# Minibinder design against a NUDIX domain-containing protein from Polycladospora coralii

The binder covers a largely hydrophobic stretch of β-sheet on this NUDIX domain-containing protein, along with an exposed strand edge and the neighbouring loops. In the starting design, a short strand pairs with that edge, a loop rests beside it, and the second helix lies across the sheet.

Target sequence: MRSLMIEEDRSKSVHLEIIPSVLIFNPSGQVLLRKDAYGDWDLPSGICKGNETLTKTLLIEVYEQTGLVIEDARFIQTTLHKRVGLESYIISAVYVASQVKGLRSKGPNLKYVDVDKLPPHISAIIKTYLKETFFPPRRS

Starting binder sequence: MLRRFRLSDLPGESVNPKNIEKIIQEAASAYVLAKQANEDEDDIDEAKDFLKALIELKRKLEQ

Computed backbone of the complex, before any changes:
Amino acid sequence: MRSLMIEEDRSKSVHLEIIPSVLIFNPSGQVLLRKDAYGDWDLPSGICKGNETLTKTLLIEVYEQTGLVIEDARFIQTTLHKRVGLESYIISAVYVASQVKGLRSKGPNLKYVDVDKLPPHISAIIKTYLKETFFPPRRS
Amino acid sequence: MLRRFRLSDLPGESVNPKNIEKIIQEAASAYVLAKQANEDEDDIDEAKDFLKALIELKRKLEQ
């Protein structure tokens, strides 16, 4: 008998994705967004795979998505999010590019967006970045 | 920017209460090493924030 008591112990594991993403500004101060598979505009990003580092993943995926080569980037923050309706979590690691190279930032899936027109989750990231850059916590 | 924490320290993108401790230990070691080597502030902040995110994940898994 294959057992009526087998509800196979489904792993209590959760799926974890680590997703580096990057703020890229143009000289006008607009932010580069790319269209995802669902048609939503978001930061250029990639899912870390295998034994790649966060920055290696970011460099590869951003080049593939935008044609830009990130030559320097600064870390801003991480956040932990649970994917709604799934046993899945995302650690988002956000960087800001301080130097990029390349000419391809055009296409139907790429656009530069004014800061005041960004999706709310991206606006929140920029608000934190600006606050900590220009109003760092005072040391005693 | 130097990176000391590698994704290979994650068990195939699947985590549970048993393996998260090892992952946290590796992230904590990366943070301590970055501080001891006087690495760039951004690298130290990255290592610290990543460690915090893993600790938060562990807490959620224990619920």

All structures and outcomes here are computed predictions, and none has been checked by experiment. Each variant carries replacements in the binder and is compared with the current lead, the best design so far, on which it is built.

## The helix at the aromatic patch

In p.Glu13Asp/p.Glu46Lys, the first glutamate touches target His15 and pairs backbones with Leu16, while the second lies against target Phe75 and hydrogen-bonds to Tyr95. The variant comes out behind in the prediction. It cannot be placed reliably on the target, so there are no new contacts to interpret.

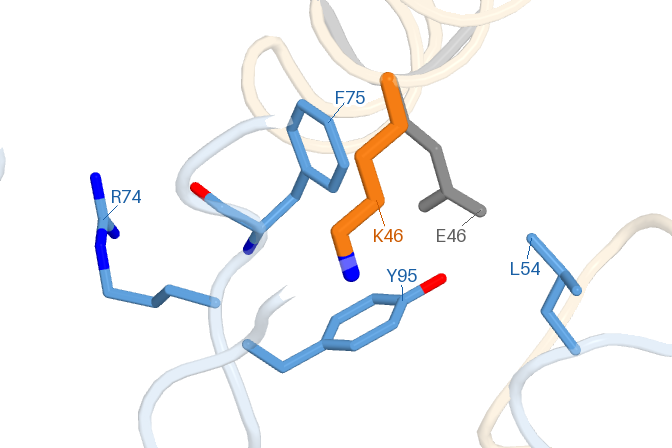
Replacement p.Glu46Lys overlaid on the earlier pose, with the old side chain gray, the new one orange, and target Leu54, Arg74, Phe75 and Tyr95 blue. Dashes in these pictures mark polar contacts in a single prediction; some don't hold up in repeat predictions, and the text doesn't count them.

On its own, p.Glu46Asp shortens the side chain that meets target Phe75 and Tyr95. Predicted binding is reduced, again with no reliable placement. Since the charge is preserved, glutamate's extra reach probably matters here.

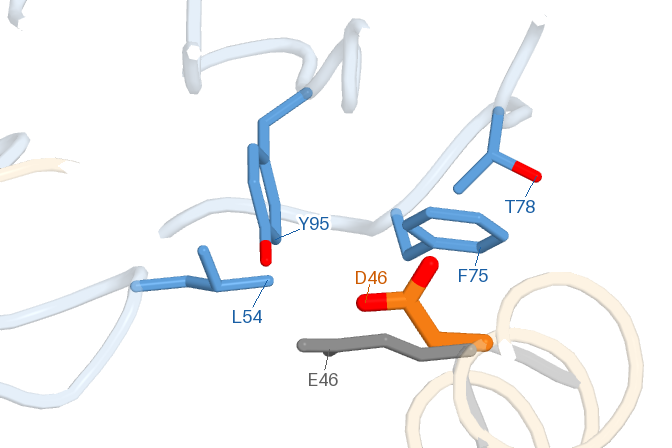
Replacement p.Glu46Asp overlaid on the earlier pose, near target Phe75, Thr78 and Tyr95.

## The loop and the helix across the sheet

Variant p.Pro11Ala replaces a loop proline that has no persistent contact with the target. Predicted binding is greatly improved, and this becomes the current lead. The binder shifts, Ala11 settles against target Ile18 and Cys48, and binder Gly12 gains a backbone hydrogen bond to target Leu16, although the bond to target Tyr95 is lost. Removing the proline ring likely frees the backbone to extend the strand pairing.

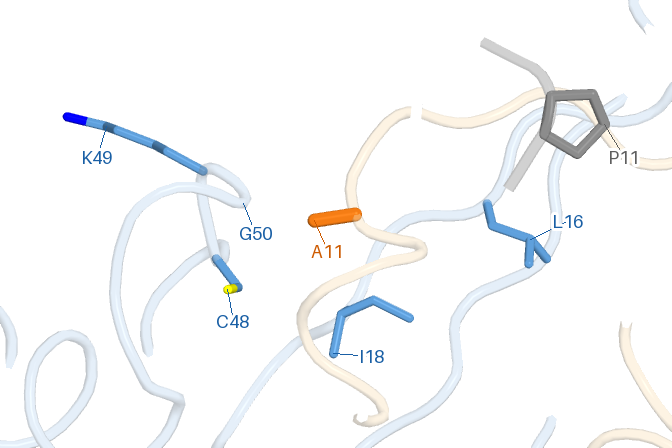
Replacement p.Pro11Ala near target Leu16, Ile18 and Cys48, with the old binder overlaid on the new pose.

Next, p.Leu10Ile/p.Glu56Tyr alters a leucine touching target Leu16 and Ile18 and a glutamate touching target Leu80. It comes out far behind in the prediction. Tyr56 still meets Leu80, but Ile10 keeps only Leu16. Branching close to the backbone may suit this loop poorly, though the tyrosine could also contribute.

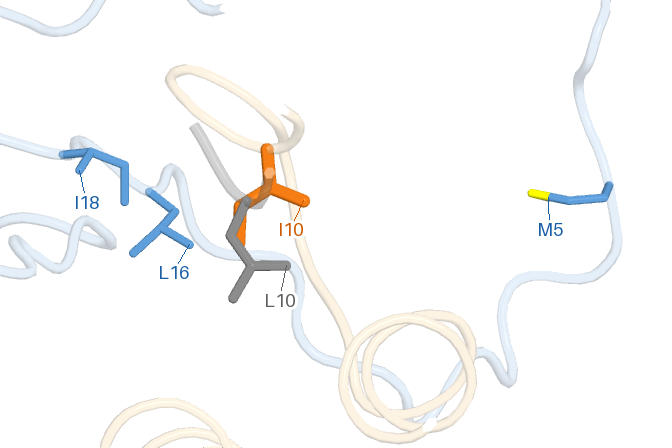
Replacement p.Leu10Ile with target Met5, Leu16 and Ile18.

With p.Lys60Glu, a residue lying against target Leu80 and Tyr89 reverses its charge. Predicted binding is essentially unchanged, and the current lead stays. Glu60 gives up Leu80 but hydrogen-bonds to the Tyr89 hydroxyl, plausibly an even trade.

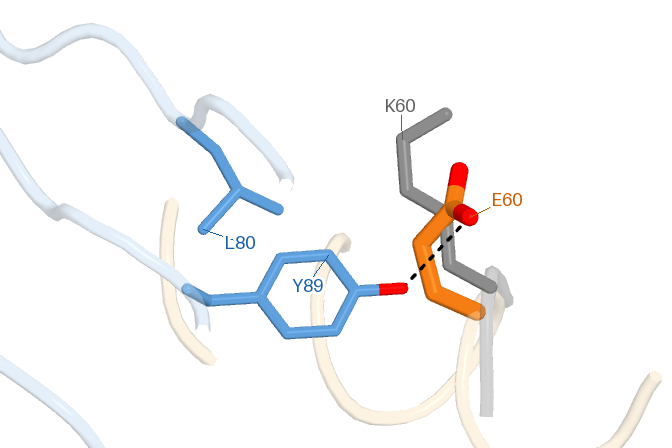
Replacement p.Lys60Glu beside target Leu80 and Tyr89.

In p.Phe5His/p.Val15Ile, the phenylalanine has no regular target partner, while the valine pairs backbones with target Val14 and touches Leu16. Predicted binding is sharply reduced. Ile15 keeps the valine's contacts and His5 adds none, while binder Asp42 and Asp45 lose target Phe75. The contacts at the replaced positions do not explain the drop.

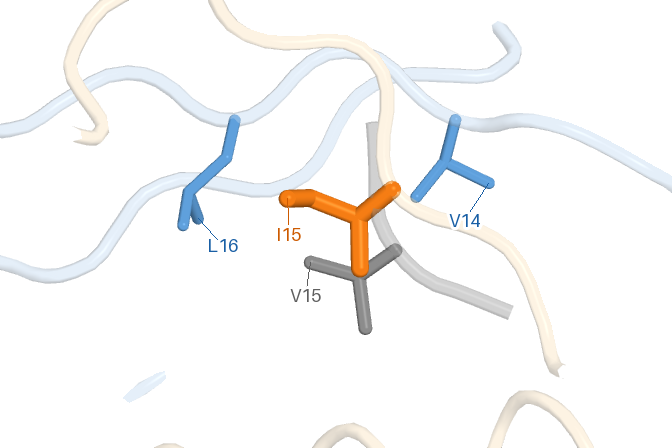
Replacement p.Val15Ile beside target Val14 and Leu16.

Variant p.Glu46Met/p.Leu61Asn changes helix residues that touch target Phe75 and Val14, respectively. The prediction puts it far behind. Met46 keeps Phe75 and adds target Leu54, but Asn61 only grazes the surface. Losing a hydrophobic contact at the helix end is a plausible cost, although the methionine may share the blame.

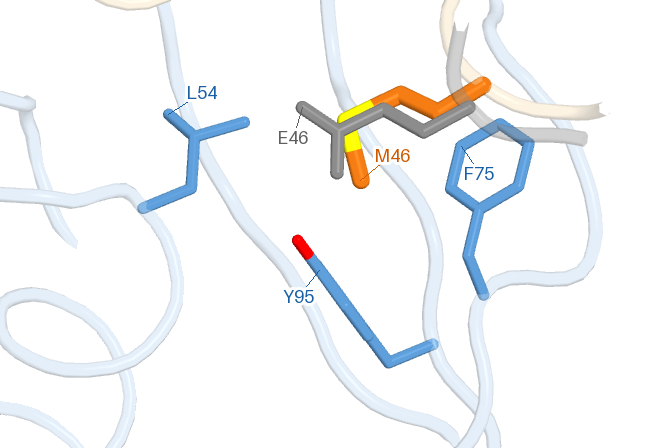
Replacement p.Glu46Met among target Leu54, Phe75 and Tyr95.

## The strand edge and its flanks

On the binder strand, p.Glu13Lys/p.Ser14Tyr replaces a glutamate paired with the backbone of target Leu16 and a serine that brushes target Ser13 and Val14. The variant comes out ahead in the prediction, and both replacements are carried forward. Lys13 keeps the pairing, Tyr14 lies against target His15, and the backbone of binder Gly12 hydrogen-bonds to that histidine. The ring probably covers surface that serine cannot reach, but the charge reversal may help too.

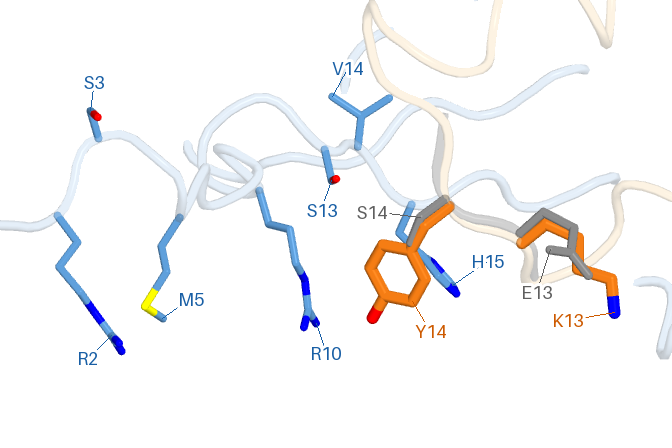
Replacements p.Glu13Lys/p.Ser14Tyr near target Ser13, Val14 and His15.

In p.Leu7Tyr/p.Leu10Thr/p.Glu46Ala, binder Leu7 starts against target Ile18, Leu54 and Ile91, Leu10 against target Leu16, and Glu46 against target Phe75. Predicted binding is greatly reduced. The binder moves, leaving Tyr7 just brushing target Cys48 and Thr10 on Ile18, while Ala46 still touches Phe75. The two leucines likely fit this aliphatic surface better than their more polar substitutes.

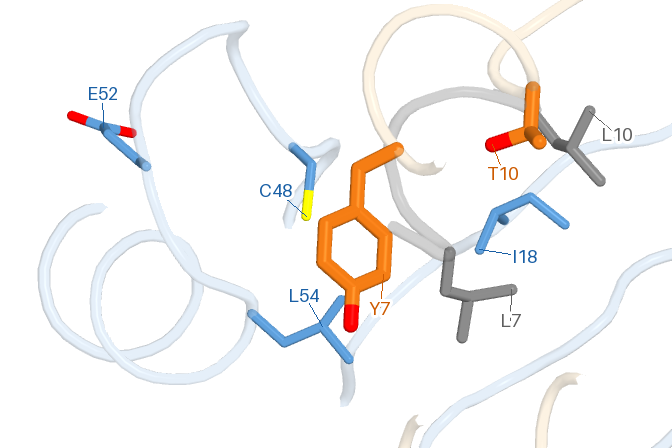
Replacements p.Leu7Tyr/p.Leu10Thr near target Ile18, Cys48 and Leu54, with the old binder overlaid on the new pose.

Variant p.Asp42Asn/p.Ala47His/p.Lys60Glu spans the helix. Asp42 touches target Arg74 and hydrogen-bonds to the Phe75 backbone, Ala47 has no lasting contact, and Lys60 meets target Leu80 and Tyr89. Predicted binding is improved, and all three enter the current lead. Asn42 keeps the aspartate's contacts, His47 makes none, and Glu60 hydrogen-bonds to Tyr89. Elsewhere, binder Ser8 gains a bond to the backbone of target Glu52. Because p.Lys60Glu alone is neutral in an earlier lead, the gain may come from the other two or from the combination.

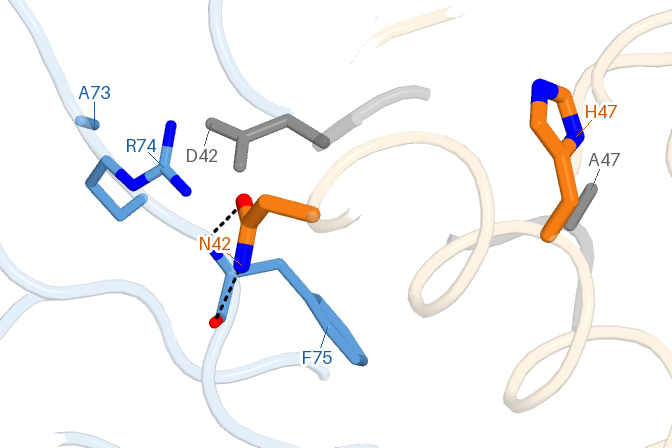
Replacements p.Asp42Asn/p.Ala47His with target Ala73, Arg74 and Phe75.

Back in the loop, p.Arg6Lys/p.Ala11Leu changes an arginine that skims target Asn51 to Thr53 and an alanine seated on target Ile18, Cys48 and Lys49. This pair comes out behind in the prediction. Lys6 has no stable partner and Leu11 additionally reaches target Gly50, but binder Leu7 leaves target Ile18 and Ile91. Extra bulk at position 11 may push the loop out of place.

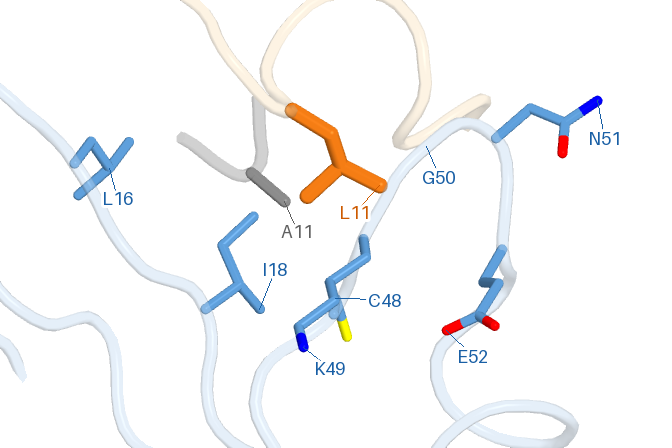
Replacement p.Ala11Leu near target Ile18, Cys48, Lys49 and Gly50.

Variant p.Tyr14Phe/p.Phe50Tyr removes a hydroxyl from the ring covering target Ser13 to His15 and adds one to the ring on target Leu54. Predicted binding is about the same, and neither is retained. Phe14 still covers Ser13 and His15, and Tyr50 still meets Leu54, suggesting that the hydroxyls matter little.

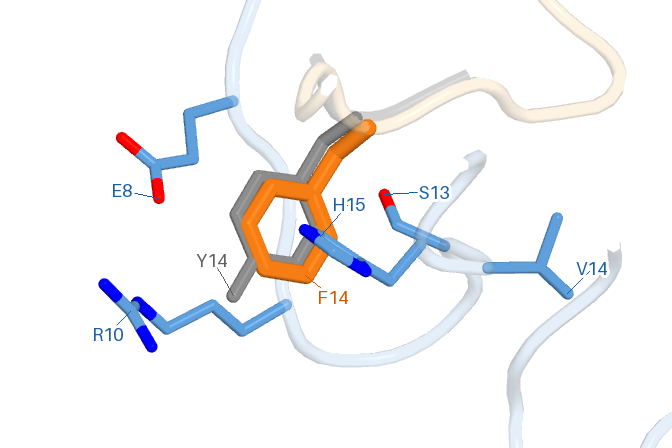
Replacement p.Tyr14Phe beside target Ser13, Val14 and His15.

With p.Ala11Met/p.Glu41Asn/p.Glu56Leu, the alanine on target Ile18, Cys48 and Lys49 changes along with Glu41, which lacks a regular partner, and Glu56, which touches target Leu80. The variant falls far behind in the prediction. In a shifted pose, Met11 trades Ile18 for target Gly50, Asn41 stays free, and Leu56 hardly reaches Leu80. Crowding at position 11 is again plausible, though not isolated.

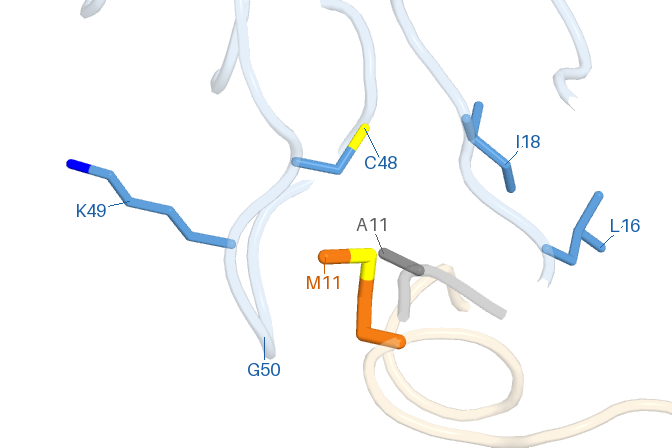
Replacement p.Ala11Met near target Ile18, Cys48, Lys49 and Gly50.

## The polar rim

In p.Arg6Glu/p.Asp40Pro, the arginine lightly contacts target Asn51 to Thr53, and the aspartate forms a salt bridge with target Arg74. Predicted binding is reduced. Glu6 only skims Thr53, and Pro40 makes no lasting contact. The missing salt bridge is a likely cause, and proline may also constrain the turn into the helix.

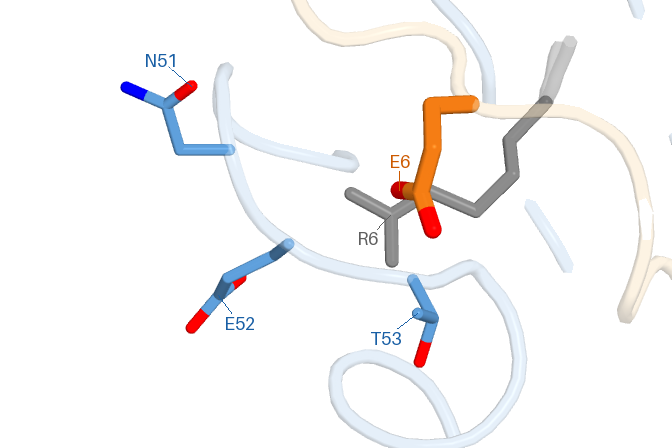
Replacement p.Arg6Glu near target Asn51, Glu52 and Thr53.

Variant p.Arg3Glu/p.Lys18Arg/p.Glu56Ile alters two loop residues without stable target partners and the glutamate on target Leu80. It comes out behind in the prediction. Glu3 stays free, Arg18 grazes target Ser11, and Ile56 keeps Leu80, while binder Phe50 and Ala53 lose target Leu54 and Ile91, respectively. A β-branched residue may disturb how the helix sits, though the loop replacements cannot be excluded.

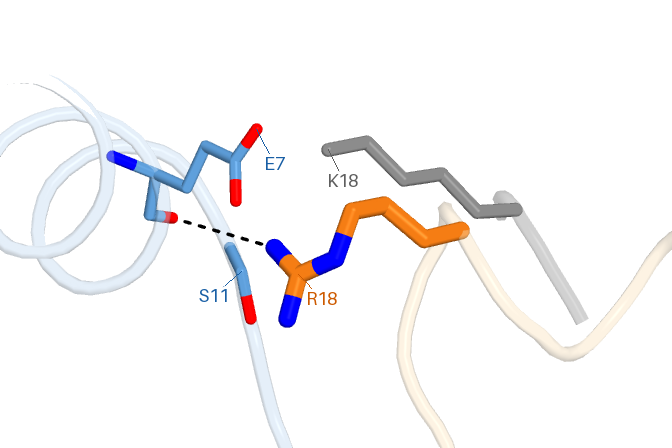
Replacement p.Lys18Arg with target Glu7 and Ser11.

## The paired strand and the hydrophobic face

In p.Val15Asp/p.Asn16Arg/p.Asp40Gln, the valine pairs with target Val14 and touches Leu16, the asparagine hydrogen-bonds to target Ser13, and the aspartate bridges to target Arg74. Predicted binding is greatly reduced. The binder shifts, and none of the new residues holds a contact. Aspartate is a poor strand former and is costly to bury against leucine, so it may loosen the pairing on top of the other losses.

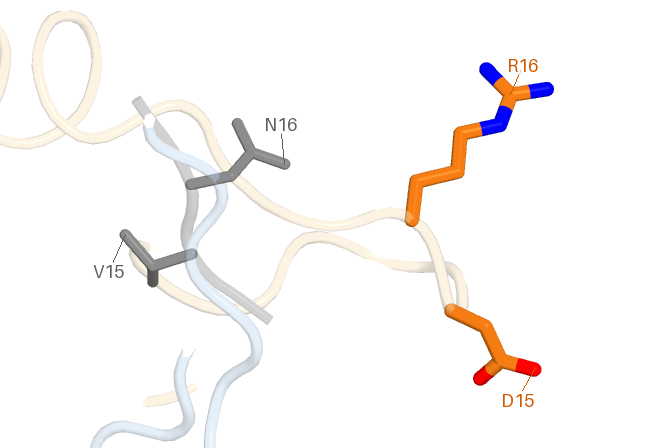
Replacements p.Val15Asp/p.Asn16Arg with the old binder overlaid on the new pose and no target residue near enough to draw.

Variant p.Arg3Lys/p.Leu57Asn changes an arginine with no persistent contact and a leucine nestled among target Leu16, Leu80 and Tyr89. The prediction places it far behind. Lys3 remains free, Asn57 only brushes Leu80, and the binder shifts, losing helix contacts with target Leu54, Ile91 and Tyr95. Leu57 probably anchors the helix in a patch too hydrophobic for an amide.

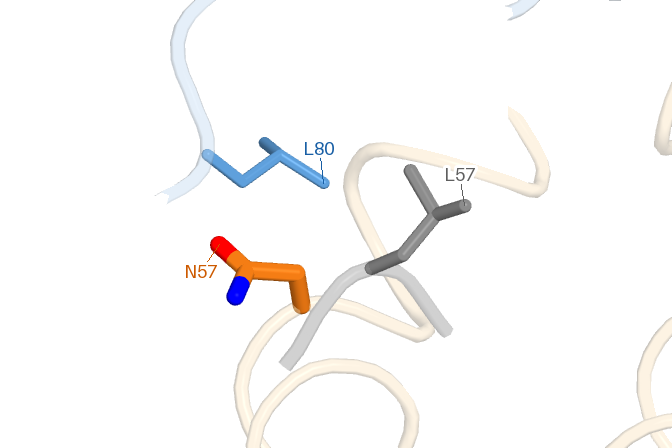
Replacement p.Leu57Asn near target Leu80, with the old binder overlaid on the new pose.

Next, p.Ser8Asp/p.Leu61Tyr replaces the serine bonded to the backbone of target Glu52 and the leucine on target Val14. Predicted binding is much reduced. Asp8 loses that bond and lies against target Thr53 and Leu54, while Tyr61 stays on Val14. A charge beside leucine, a bulky ring at the helix end, or both may be responsible.

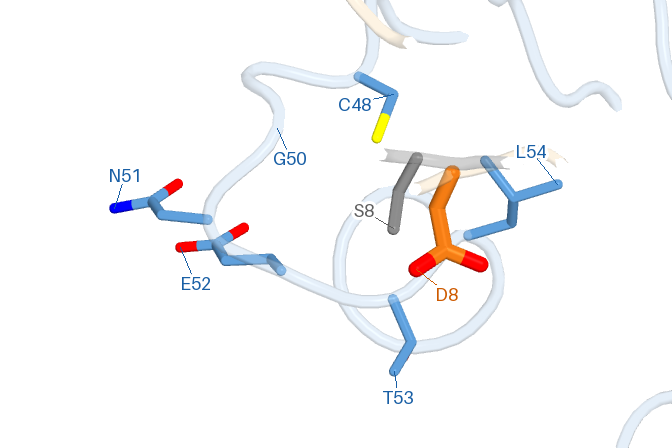
Replacement p.Ser8Asp near target Glu52, Thr53 and Leu54.

Variant p.Ala11Pro/p.Tyr14Ser/p.Asn42Asp restores starting residues where alanine meets target Ile18, Cys48 and Lys49, tyrosine covers target Ser13 to His15, and asparagine touches target Arg74 and Phe75. It comes out far behind in the prediction. The pose shifts, Pro11 disengages, Ser14 only grazes the strand, and Asp42 forms a salt bridge with target Arg139. Given the effect of p.Pro11Ala alone, proline likely accounts for much of the loss.

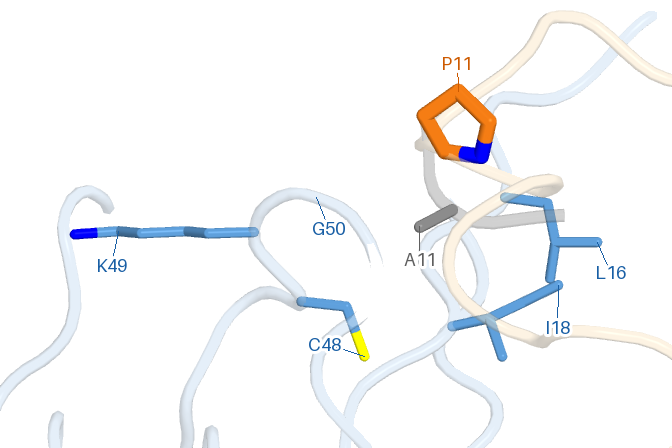
Replacement p.Ala11Pro near target Ile18, Cys48 and Lys49.

## The whole interface

The best design overall carries p.Pro11Ala/p.Glu13Lys/p.Ser14Tyr/p.Asp42Asn/p.Ala47His/p.Lys60Glu. It comes out far ahead of the start in the prediction, with a confidently modelled interface.

Final binder sequence: MLRRFRLSDLAGKYVNPKNIEKIIQEAASAYVLAKQANEDENDIDEHKDFLKALIELKRELEQ

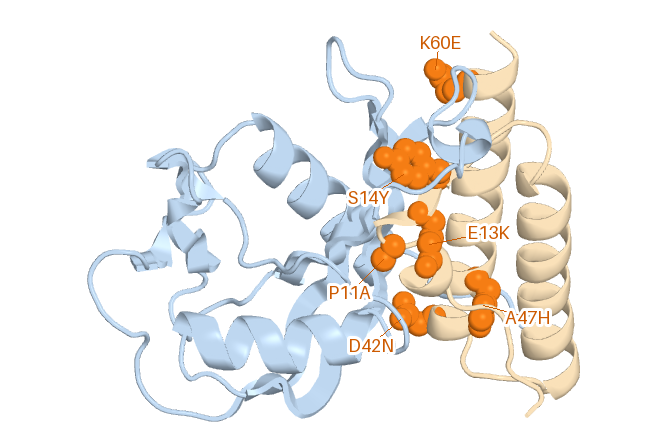
The final complex, with the target pale blue, the binder pale orange, and side chains that differ from the start shown as orange spheres.

The predictions favor a binder whose residues 12 to 15 pair with target Val14 to Leu16, preceded by a small residue at position 11. Alanine there is the only gain traced to a single replacement. Valine is favored at 15, and an aromatic ring at 14 appears to suit target His15, with tyrosine and phenylalanine about equal.

Leucines at binder positions 7, 10, 57 and 61 cover the hydrophobic face formed by target Val14, Leu16, Ile18, Leu80, Tyr89 and Ile91. Around them, the favored design places polar side chains: Ser8 at the backbone of target Glu52, Asp40 at target Arg74, Asn42 and Glu46 at target Phe75, with Glu46 also reaching Tyr95, and Glu56 beside target Leu80. Position 60 accepts either lysine or glutamate.

The predictions disfavor proline at 11 and aspartate at 46. On the less certain evidence of combined replacements, they also disfavor bulky residues at 11, polar substitutes for the interface leucines, a charge at 15, and loss of the salt bridge to target Arg74.